# Fitting a minibinder to a Vibrio DUF2850 protein

A tryptophan, with its broad indole ring, sits on a strand of the DUF2850 domain-containing protein from Vibrio. The site around it includes neighbouring strands and a loop bearing an isoleucine and a phenylalanine. All structures and outcomes described here were computed, and none was measured in an experiment.

Target sequence: MKYIVFWALIILSFNGYSESGNLIPLTPLQNIFDQKGAWSSEKPKCQKVYEIPSVAVHLTVCEGWGMTTKFVRDGNVLLKETEFGDASYFKPYTIKTNQHEFIFADIGDQVSWGASIYNVTSEKILYLGYLVINPGSKDNYETPELFDIIEFTDHGDKVNIRFTETHHDFDEKGIAYNIDKDAYYYELTANSIVKVEGNKTEK

Starting binder, 79 residues: MSERVREIAEEAPEKDFEEVIEELVEALSGELLIVPVRDASTGSRLVLAIEKDSSGDYYAFIGEDNEREIEALRALLSA

In silico complex, binder last:
């Protein structure tokens, strides 16, 4: 009887705990700057400055020849990224767990093209990469917002990025095709983003 | 900081920001300046942050006159 009860507790613990993970809220960074004008010998269009209060960092977003973003602390540039193509917006959000803080930035023009992801620590800002995500079905009349079709769950040293509905991609000829919400997900760690193929489902 | 830049900065709070920018673009040499200015069309107090590097390229930004926006202006001009 002692062994049966022990095995039942182990089975329940594994099944219940490992599959659900706790949902992580997505919090927009606050733009603290309302630019009235900009002048230069070259015409930069610096539009936004955001705060990352946990590390006393400002995130600046400047247009020009490609979109330029900088993470700045006490006048020192911690990380500078350029060349997000002809994107017209960069909308940064925080994802915070007990173990991690990430910046997840929606990038696009009229519709989302996907997101850039950064790990935030007291010592550095690490660029983890860019995820191409085309929100919604190829047949949708109206493209949903990126953050309406994804969710984040806490799994300790990992964060899972999952889709809540159909999204799409394009083949080599530029023809759109749908991707089921369960086709794959992403695992996010302090230093990596890994695509994990899911169970294939009937289309 | 040159004497000409100092003179411009002392008068800047009472001048329109576009005029101050024109004067500082000419007078600055490899330095960053943050000064109060006016919007002559509204009478509002603003803050100008302007930098000219050693190659003669310049950047100037206008914000509201408060600590938070001033720190944002400093971040925009960080290289």
């Amino acid at each position: 009887m002692k062994y049966i009860v022990f095995w039942a507790l182990i089975i329940l613990s594994f099944n219940g705990y490992s599959e659900s993970g706790n949902l992580i809220p997505l919090t927009p960074l606050q733009n603290i700057f309302d630019q009235k004008g900009a002048w230069s010998s070259e015409k930069p269009k610096c539009q936004k400055v955001y705060e990352i209060p946990s590390v006393a960092v400002h995130l600046t977003v400047c247009e020009g020849w490609g979109m330029t973003t900088k993470f700045v602390r006490d006048g020192n540039v911690l990380l500078k990224e350029t060349e997000f193509g002809d994107a017209s917006y960069f909308k940064p959000y925080t994802i915070k767990t007990n173990q991690h803080e990430f910046i997840f930035a929606d990038i696009g023009d009229q519709v989302s093209w996907g997101a850039s992801i950064y790990n935030v620590t007291s010592e550095k800002i690490l660029y983890l990469g860019y995820l191409v995500i085309n929100p919604g079905s190829k047949d949708n009349y109206e493209t949903p917002e990126l953050f309406d079709i994804i969710e984040f769950t806490d799994h300790g040293d990992k964060v899972n990025i999952r889709f809540t509905e159909t999204h799409h991609d394009f083949d080599e000829k530029g023809i759109a095709y749908n991707i089921d919400k369960d086709a794959y997900y992403y695992e996010l760690t302090a230093n990596s983003i890994v695509k994990v193929e899911g169970n294939k489902t009937e289309k | 900081m040159s004497e000409r830049v100092r003179e411009i900065a002392e008068e800047a709070p009472e001048k329109d920001f576009e005029e101050v920018i024109e004067e500082l673009v000419e007078a600055l040499s490899g330095e960053l300046l943050i000064v109060p200015v006016r919007d002559a069309s509204t009478g509002s107090r603003l803050v100008l942050a302007i930098e000219k590097d050693s190659s003669g390229d310049y950047y100037a930004f206008i914000g509201e006159d408060n600590e938070r926006e001033i720190e944002a202006l400093r971040a925009l001009l960080s290289a």

The binder's third strand paired with the target's backbone around Trp39, while its third helix lay across the target's Ile32, Phe33 and Val49. Each mutant was built on the best design so far, called the template.

## 1. Y58T+E64N+E69R

With Y58T+E64N+E69R in place, predicted binding fell. On the binder's third strand, Tyr58 had rested against the target's Trp39, Ser40 and Ser41, and Glu64 had formed a salt bridge with target Lys36. Glu69, on the third helix, had only grazed the target.

The mutant could not be placed reliably. Losing the ring or the charge pair may have mattered, but the effects could not be separated.

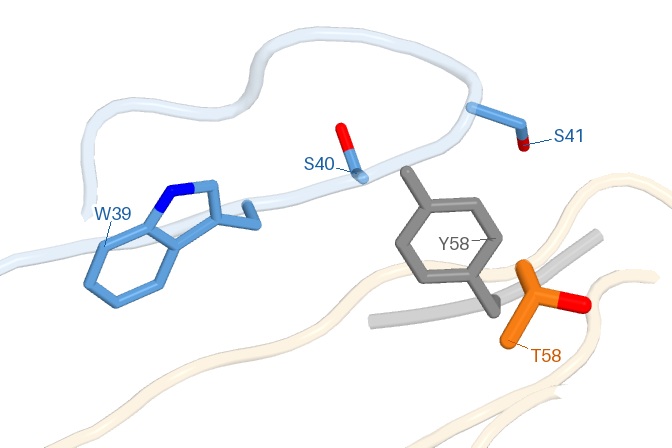
Y58T overlaid on the template's pose beside target Trp39, Ser40 and Ser41, with the old side chain gray, the new one orange and target residues blue. These views use one predicted model apiece and draw its polar contacts as dashes; the text counts only contacts that most of the models share.

## 2. F61T

With F61T introduced, computed affinity held about steady. The binder's Phe61, in the pairing strand, had leaned on target Ala38 and Cys46. Threonine instead hydrogen bonded to target Gln35 and the backbone of Gly37. Binder Tyr59 gained a bond to the Cys46 backbone, while binder Ala75 lost its bond to target Lys70.

Polar contacts apparently made up for the ring. The template kept Phe61.

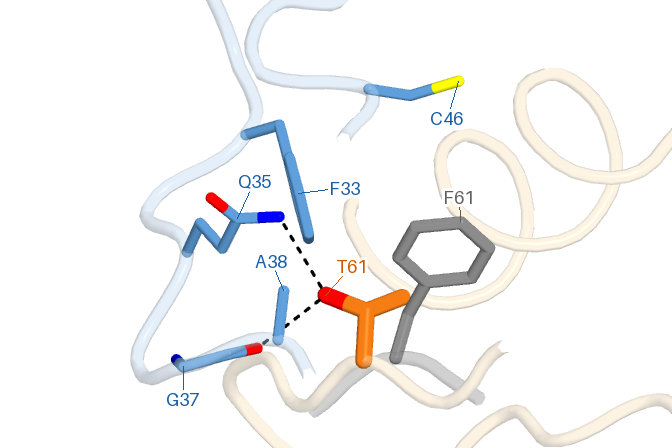
F61T among target Phe33, Gln35, Gly37, Ala38 and Cys46.

## 3. I62Y+A75F

I62Y+A75F came out behind the template in the prediction. The binder's Ile62 had made backbone bonds to target Lys36 and Gly37 while touching Trp39. Its Ala75, on the third helix, had nestled against target His58 and Val72.

No dependable pose emerged. Both substitutions put large rings at close contacts, so crowding at either was plausible.

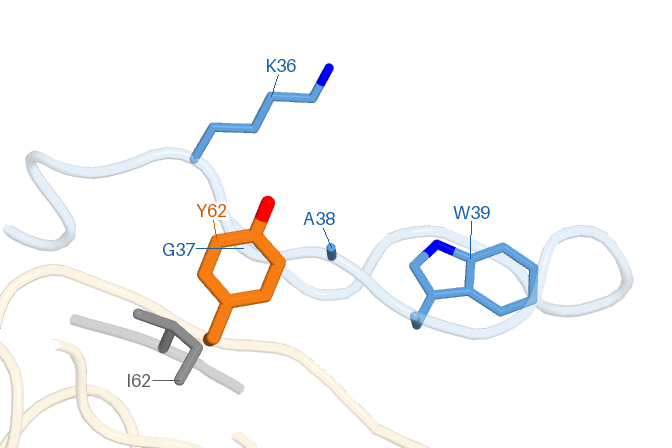
I62Y near target Lys36, Gly37, Ala38 and Trp39.

## 4. L46D+R68H

As a variant of the template, L46D+R68H was a weaker predicted binder. Leu46, on the binder's second strand, had only brushed target Lys36. Arg68, on its third helix, had touched target Ile32 and formed a salt bridge with Glu51.

The mutant's position on the target was uncertain. Histidine is shorter than arginine and mostly neutral, so it would struggle to keep that bridge, though aspartate could also have unsettled the binder's sheet.

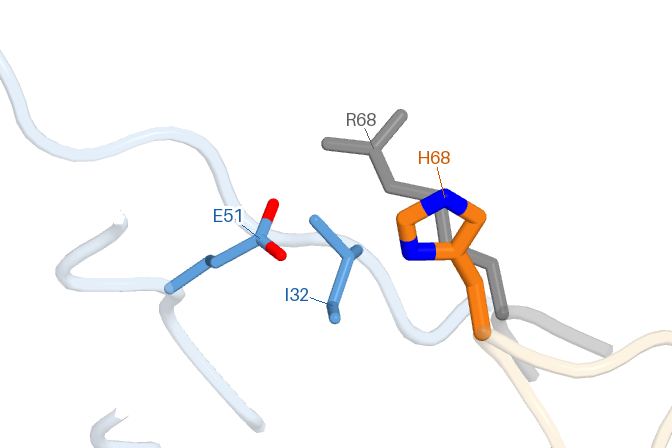
R68H beside target Ile32 and Glu51.

## 5. F17P+L32R+E69Q

Modelling F17P+L32R+E69Q suggested better binding, and this mutant became the template. Where binder Glu69 had hardly met the target, glutamine hydrogen bonded to the backbone of target Ile32 and Asp34 and lay against Phe33. An amide can donate hydrogen bonds that a carboxylate cannot, and it avoids repulsion from Asp34.

In the binder's second helix, proline gave up Phe17's contact with target Trp39, and Glu18 took up contact with that ring. Binder position 32 made no lasting contact before or after. Gln69 offered a tempting explanation, but the gain belonged to the combination.

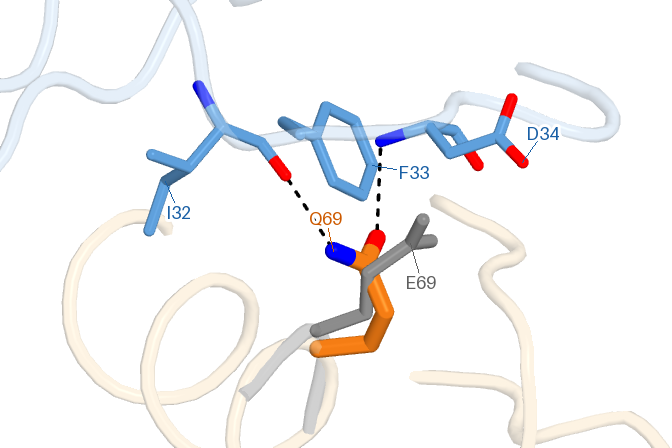
E69Q next to target Ile32, Phe33 and Asp34.

## 6. F61K+A79E

F61K+A79E left the binder's modelled hold tighter, and both substitutions were carried forward. Binder Lys61 kept phenylalanine's contact with target Ala38, exchanged Cys46 for Phe33, and hydrogen bonded to the backbone of Lys36. Lysine's greasy stem and polar tip seemed suited to this mixed surface.

The strand's other contacts shifted: binder Tyr59 engaged target Cys46 and binder Ala60 met Trp39, while binder Ile62 let go of Lys36. The binder's last residue only skimmed target Val77 as either alanine or glutamate, and neither substitution was tested alone.

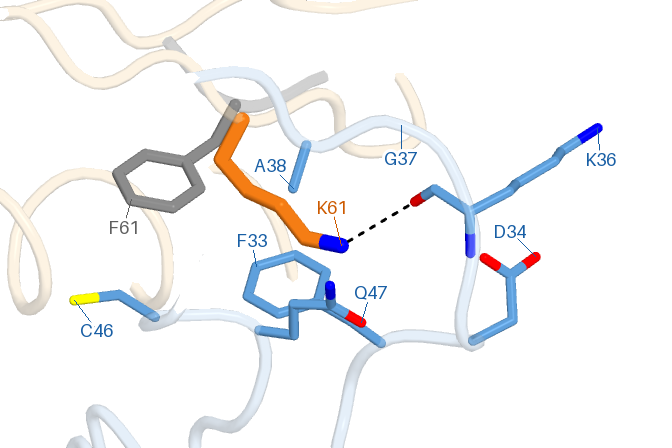
F61K with target Phe33, Asp34, Lys36, Gly37, Ala38, Cys46 and Gln47.

## 7. R68T

With R68T in place, predicted binding fell sharply. The binder's Arg68 had reached target Glu51 to form a salt bridge, whereas the short, neutral threonine touched only Ile32. Binder Ala72 also lost target Ile32, and contacts along the pairing strand were reshuffled.

This lone substitution pointed to a need for reach and positive charge opposite Glu51. Arg68 stayed.

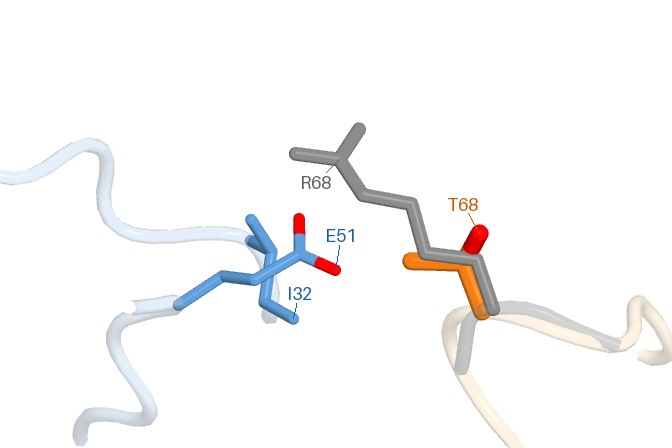
R68T beside target Ile32 and Glu51.

## 8. R68P

With R68P introduced, computed affinity dropped steeply, and no trustworthy pose remained. Proline could not reproduce the salt bridge from binder Arg68 to target Glu51. Lacking a backbone NH, it may also have distorted the third helix.

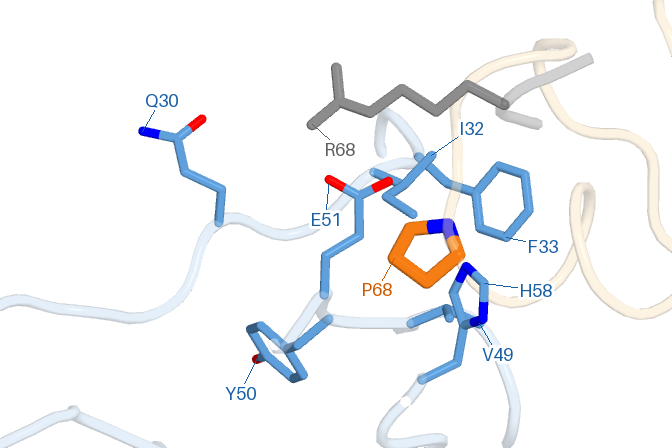
R68P overlaid on the template's pose, near target Ile32, Phe33, Val49 and Glu51.

## 9. E71P+A72H+A75Y

E71P+A72H+A75Y was predicted to finish far behind the template. All three sat in the binder's third helix. Glu71 had merely grazed target His58, but Ala72 had fitted against target Ile32, Phe33 and Val49, and Ala75 against His58 and Val72.

The model found no convincing arrangement. Rings replacing snug methyl groups could have pushed the helix away, and proline could have kinked it.

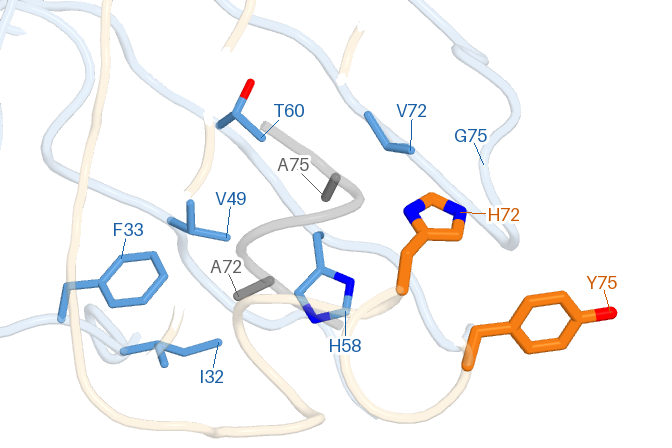
A72H and A75Y overlaid on the template's pose, facing target Ile32, Phe33, Val49, His58 and Val72.

## 10. A60K

As a variant of the template, A60K was a much weaker predicted binder, with no reliable pose. The binder's Ala60 had paired backbone to backbone with target Trp39 and touched that residue closely. A long, charged side chain probably could not fit there without disturbing the pairing.

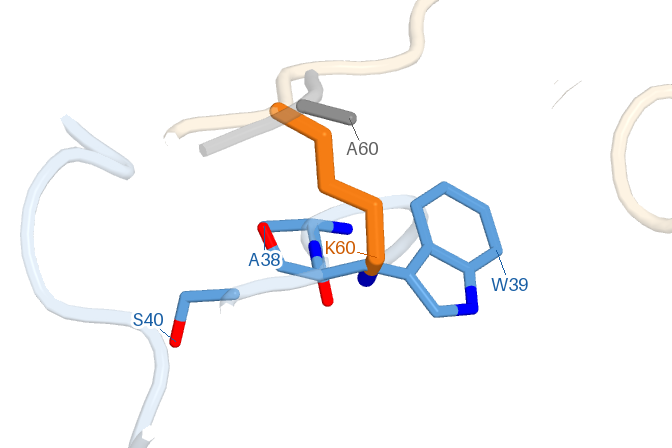
A60K overlaid on the template's pose beside target Ala38, Trp39 and Ser40.

## 11. S44K

Modelling S44K suggested improved binding, and it became the template. Neither serine nor lysine at this position on the binder's second strand made lasting contact with the target. Elsewhere, binder Lys61 gained contact with target Gln47, and binder Tyr59 lost its bond to the Cys46 backbone. These small shifts did not clearly explain the gain.

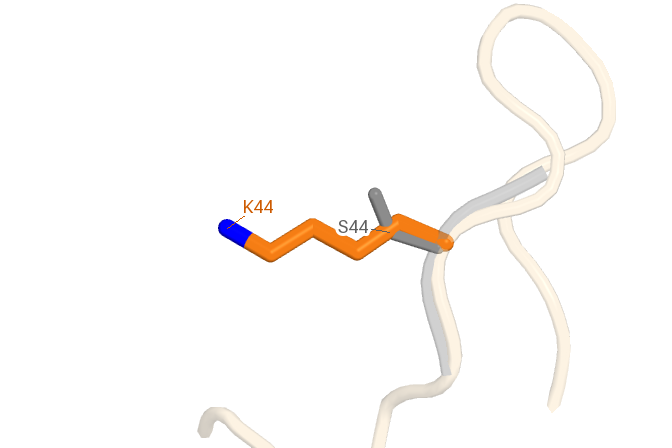
S44K on the binder, with no target residue close enough to be drawn.

## 12. A60S+E71D+E79S

A60S+E71D+E79S left the modelled hold far looser, with the pose unresolved. Binder Glu71 and Glu79 had been marginal contacts of target His58 and Val77, whereas Ala60 had sat directly against Trp39.

If serine was responsible, even a small polar group was unwelcome there. However, aspartate favors helices less than glutamate does, and no substitution could be singled out.

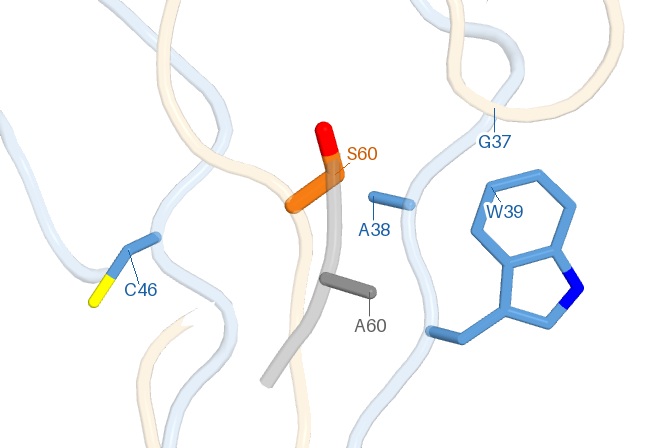
A60S overlaid on the template's pose near target Gly37, Ala38, Trp39 and Cys46.

## 13. Y58N

With Y58N in place, predicted binding declined. The binder's Tyr58 had covered target Trp39, Ser40 and Ser41 and made backbone bonds with Ser41, but asparagine kept no lasting contact. Binder Asp57 also lost target Ser41, and binder Ile62 lost Gly37.

The ring therefore seemed to help seat the whole strand, consistent with the earlier mutant carrying Thr58. Tyrosine was retained.

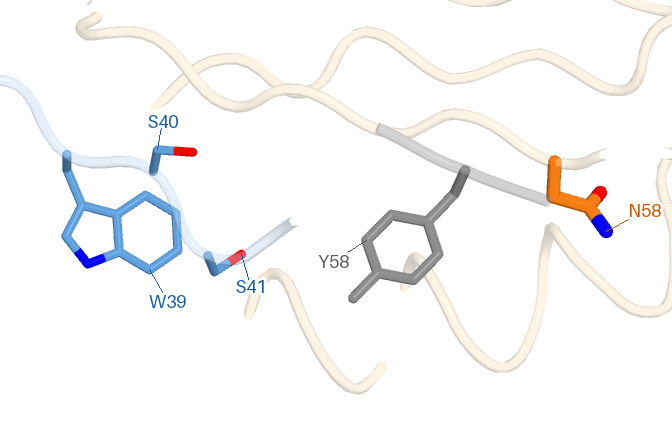
Y58N beside target Trp39, Ser40 and Ser41.

## 14. L77I

With L77I introduced, computed affinity was essentially unchanged. Near the end of the binder's third helix, leucine and isoleucine alike only brushed target Lys70. Swapping similar hydrophobes at the rim apparently mattered little, and the template kept leucine.

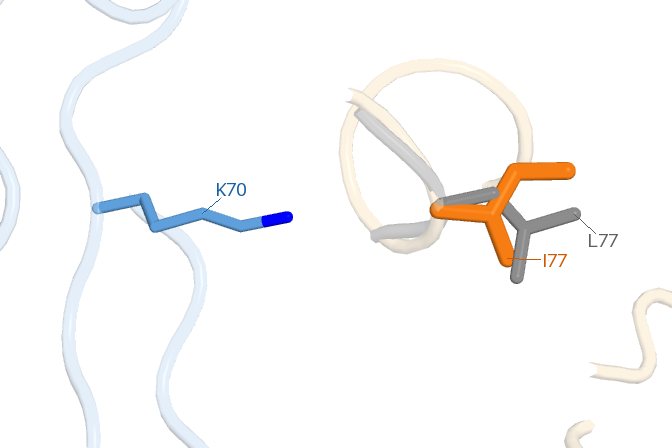
L77I near target Lys70.

## 15. E18V

E18V came out far behind the template in the prediction and could not be placed with confidence. Glu18, on the binder's second helix, had lain against target Trp39. Valine is more hydrophobic, but it is shorter and branched near the backbone, so it may have failed to reach the ring or strained the helix.

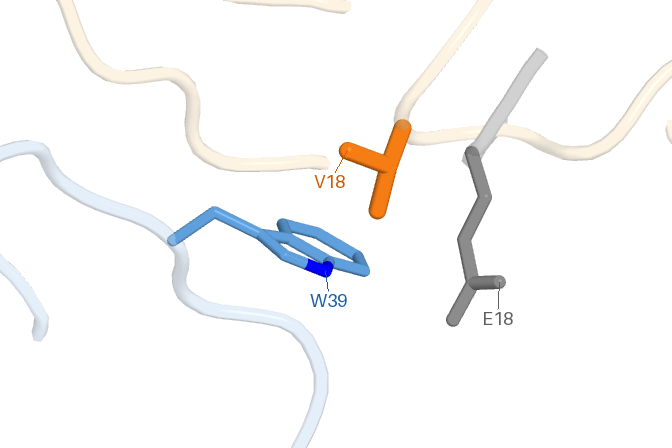
E18V overlaid on the template's pose beside target Trp39.

## 16. P17F+Q69E+E79A

As a variant of the template, P17F+Q69E+E79A, which restored three starting residues, was a far weaker predicted binder. Binder Phe17 regained target Trp39, and position 79 remained peripheral. Binder Glu69 still touched target Phe33 but lacked glutamine's bond to the Ile32 backbone. Binder Ile62 also lost its pairing with target Gly37.

The result fitted a preference for glutamine at 69 without isolating it, and the reversions were not kept.

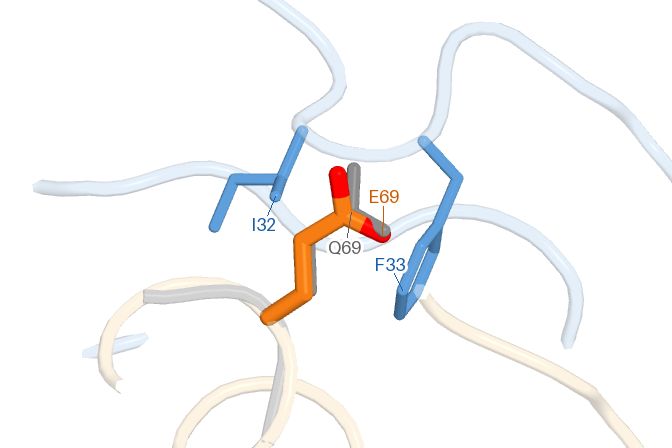
Q69E next to target Ile32 and Phe33.

## The resulting design

The best design was mutant 11, carrying F17P+L32R+S44K+F61K+E69Q+A79E. It was predicted to bind far better than the starting binder, with a confidently modelled interface.

Final sequence: MSERVREIAEEAPEKDPEEVIEELVEALSGERLIVPVRDASTGKRLVLAIEKDSSGDYYAKIGEDNERQIEALRALLSE

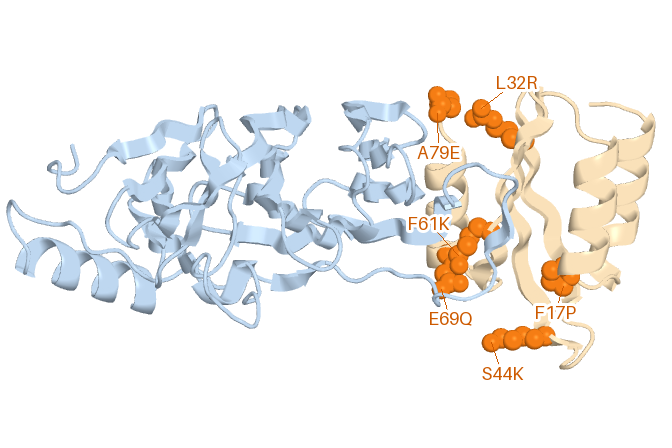
The final complex, with the target pale blue, the binder pale orange and side chains that differ from the start as orange spheres.

## What this target wants

The predictions favored a binder strand paired with the target from Gly37 to Ser41. On the binder, that meant an aromatic tyrosine at 58, a small alanine at 60 and isoleucine at 62, with Glu18 and Ile21 also meeting target Trp39. Position 61 accepted polar side chains, and the best design used lysine to reach the target's loop backbone.

On the binder's third helix, they favored long, positive Arg68 opposite target Glu51, with Leu73 and Leu76 supplying hydrophobic contact. Glutamine at 69 and alanines at 72 and 75 also appeared preferable, though that evidence came from combined substitutions.

The clearest things to avoid, by these predictions, were losing the arginine at 68, placing a large charged residue at 60, and replacing Tyr58 or Glu18 with a shorter side chain. Prolines in the third helix and rings at its alanine contacts also looked risky.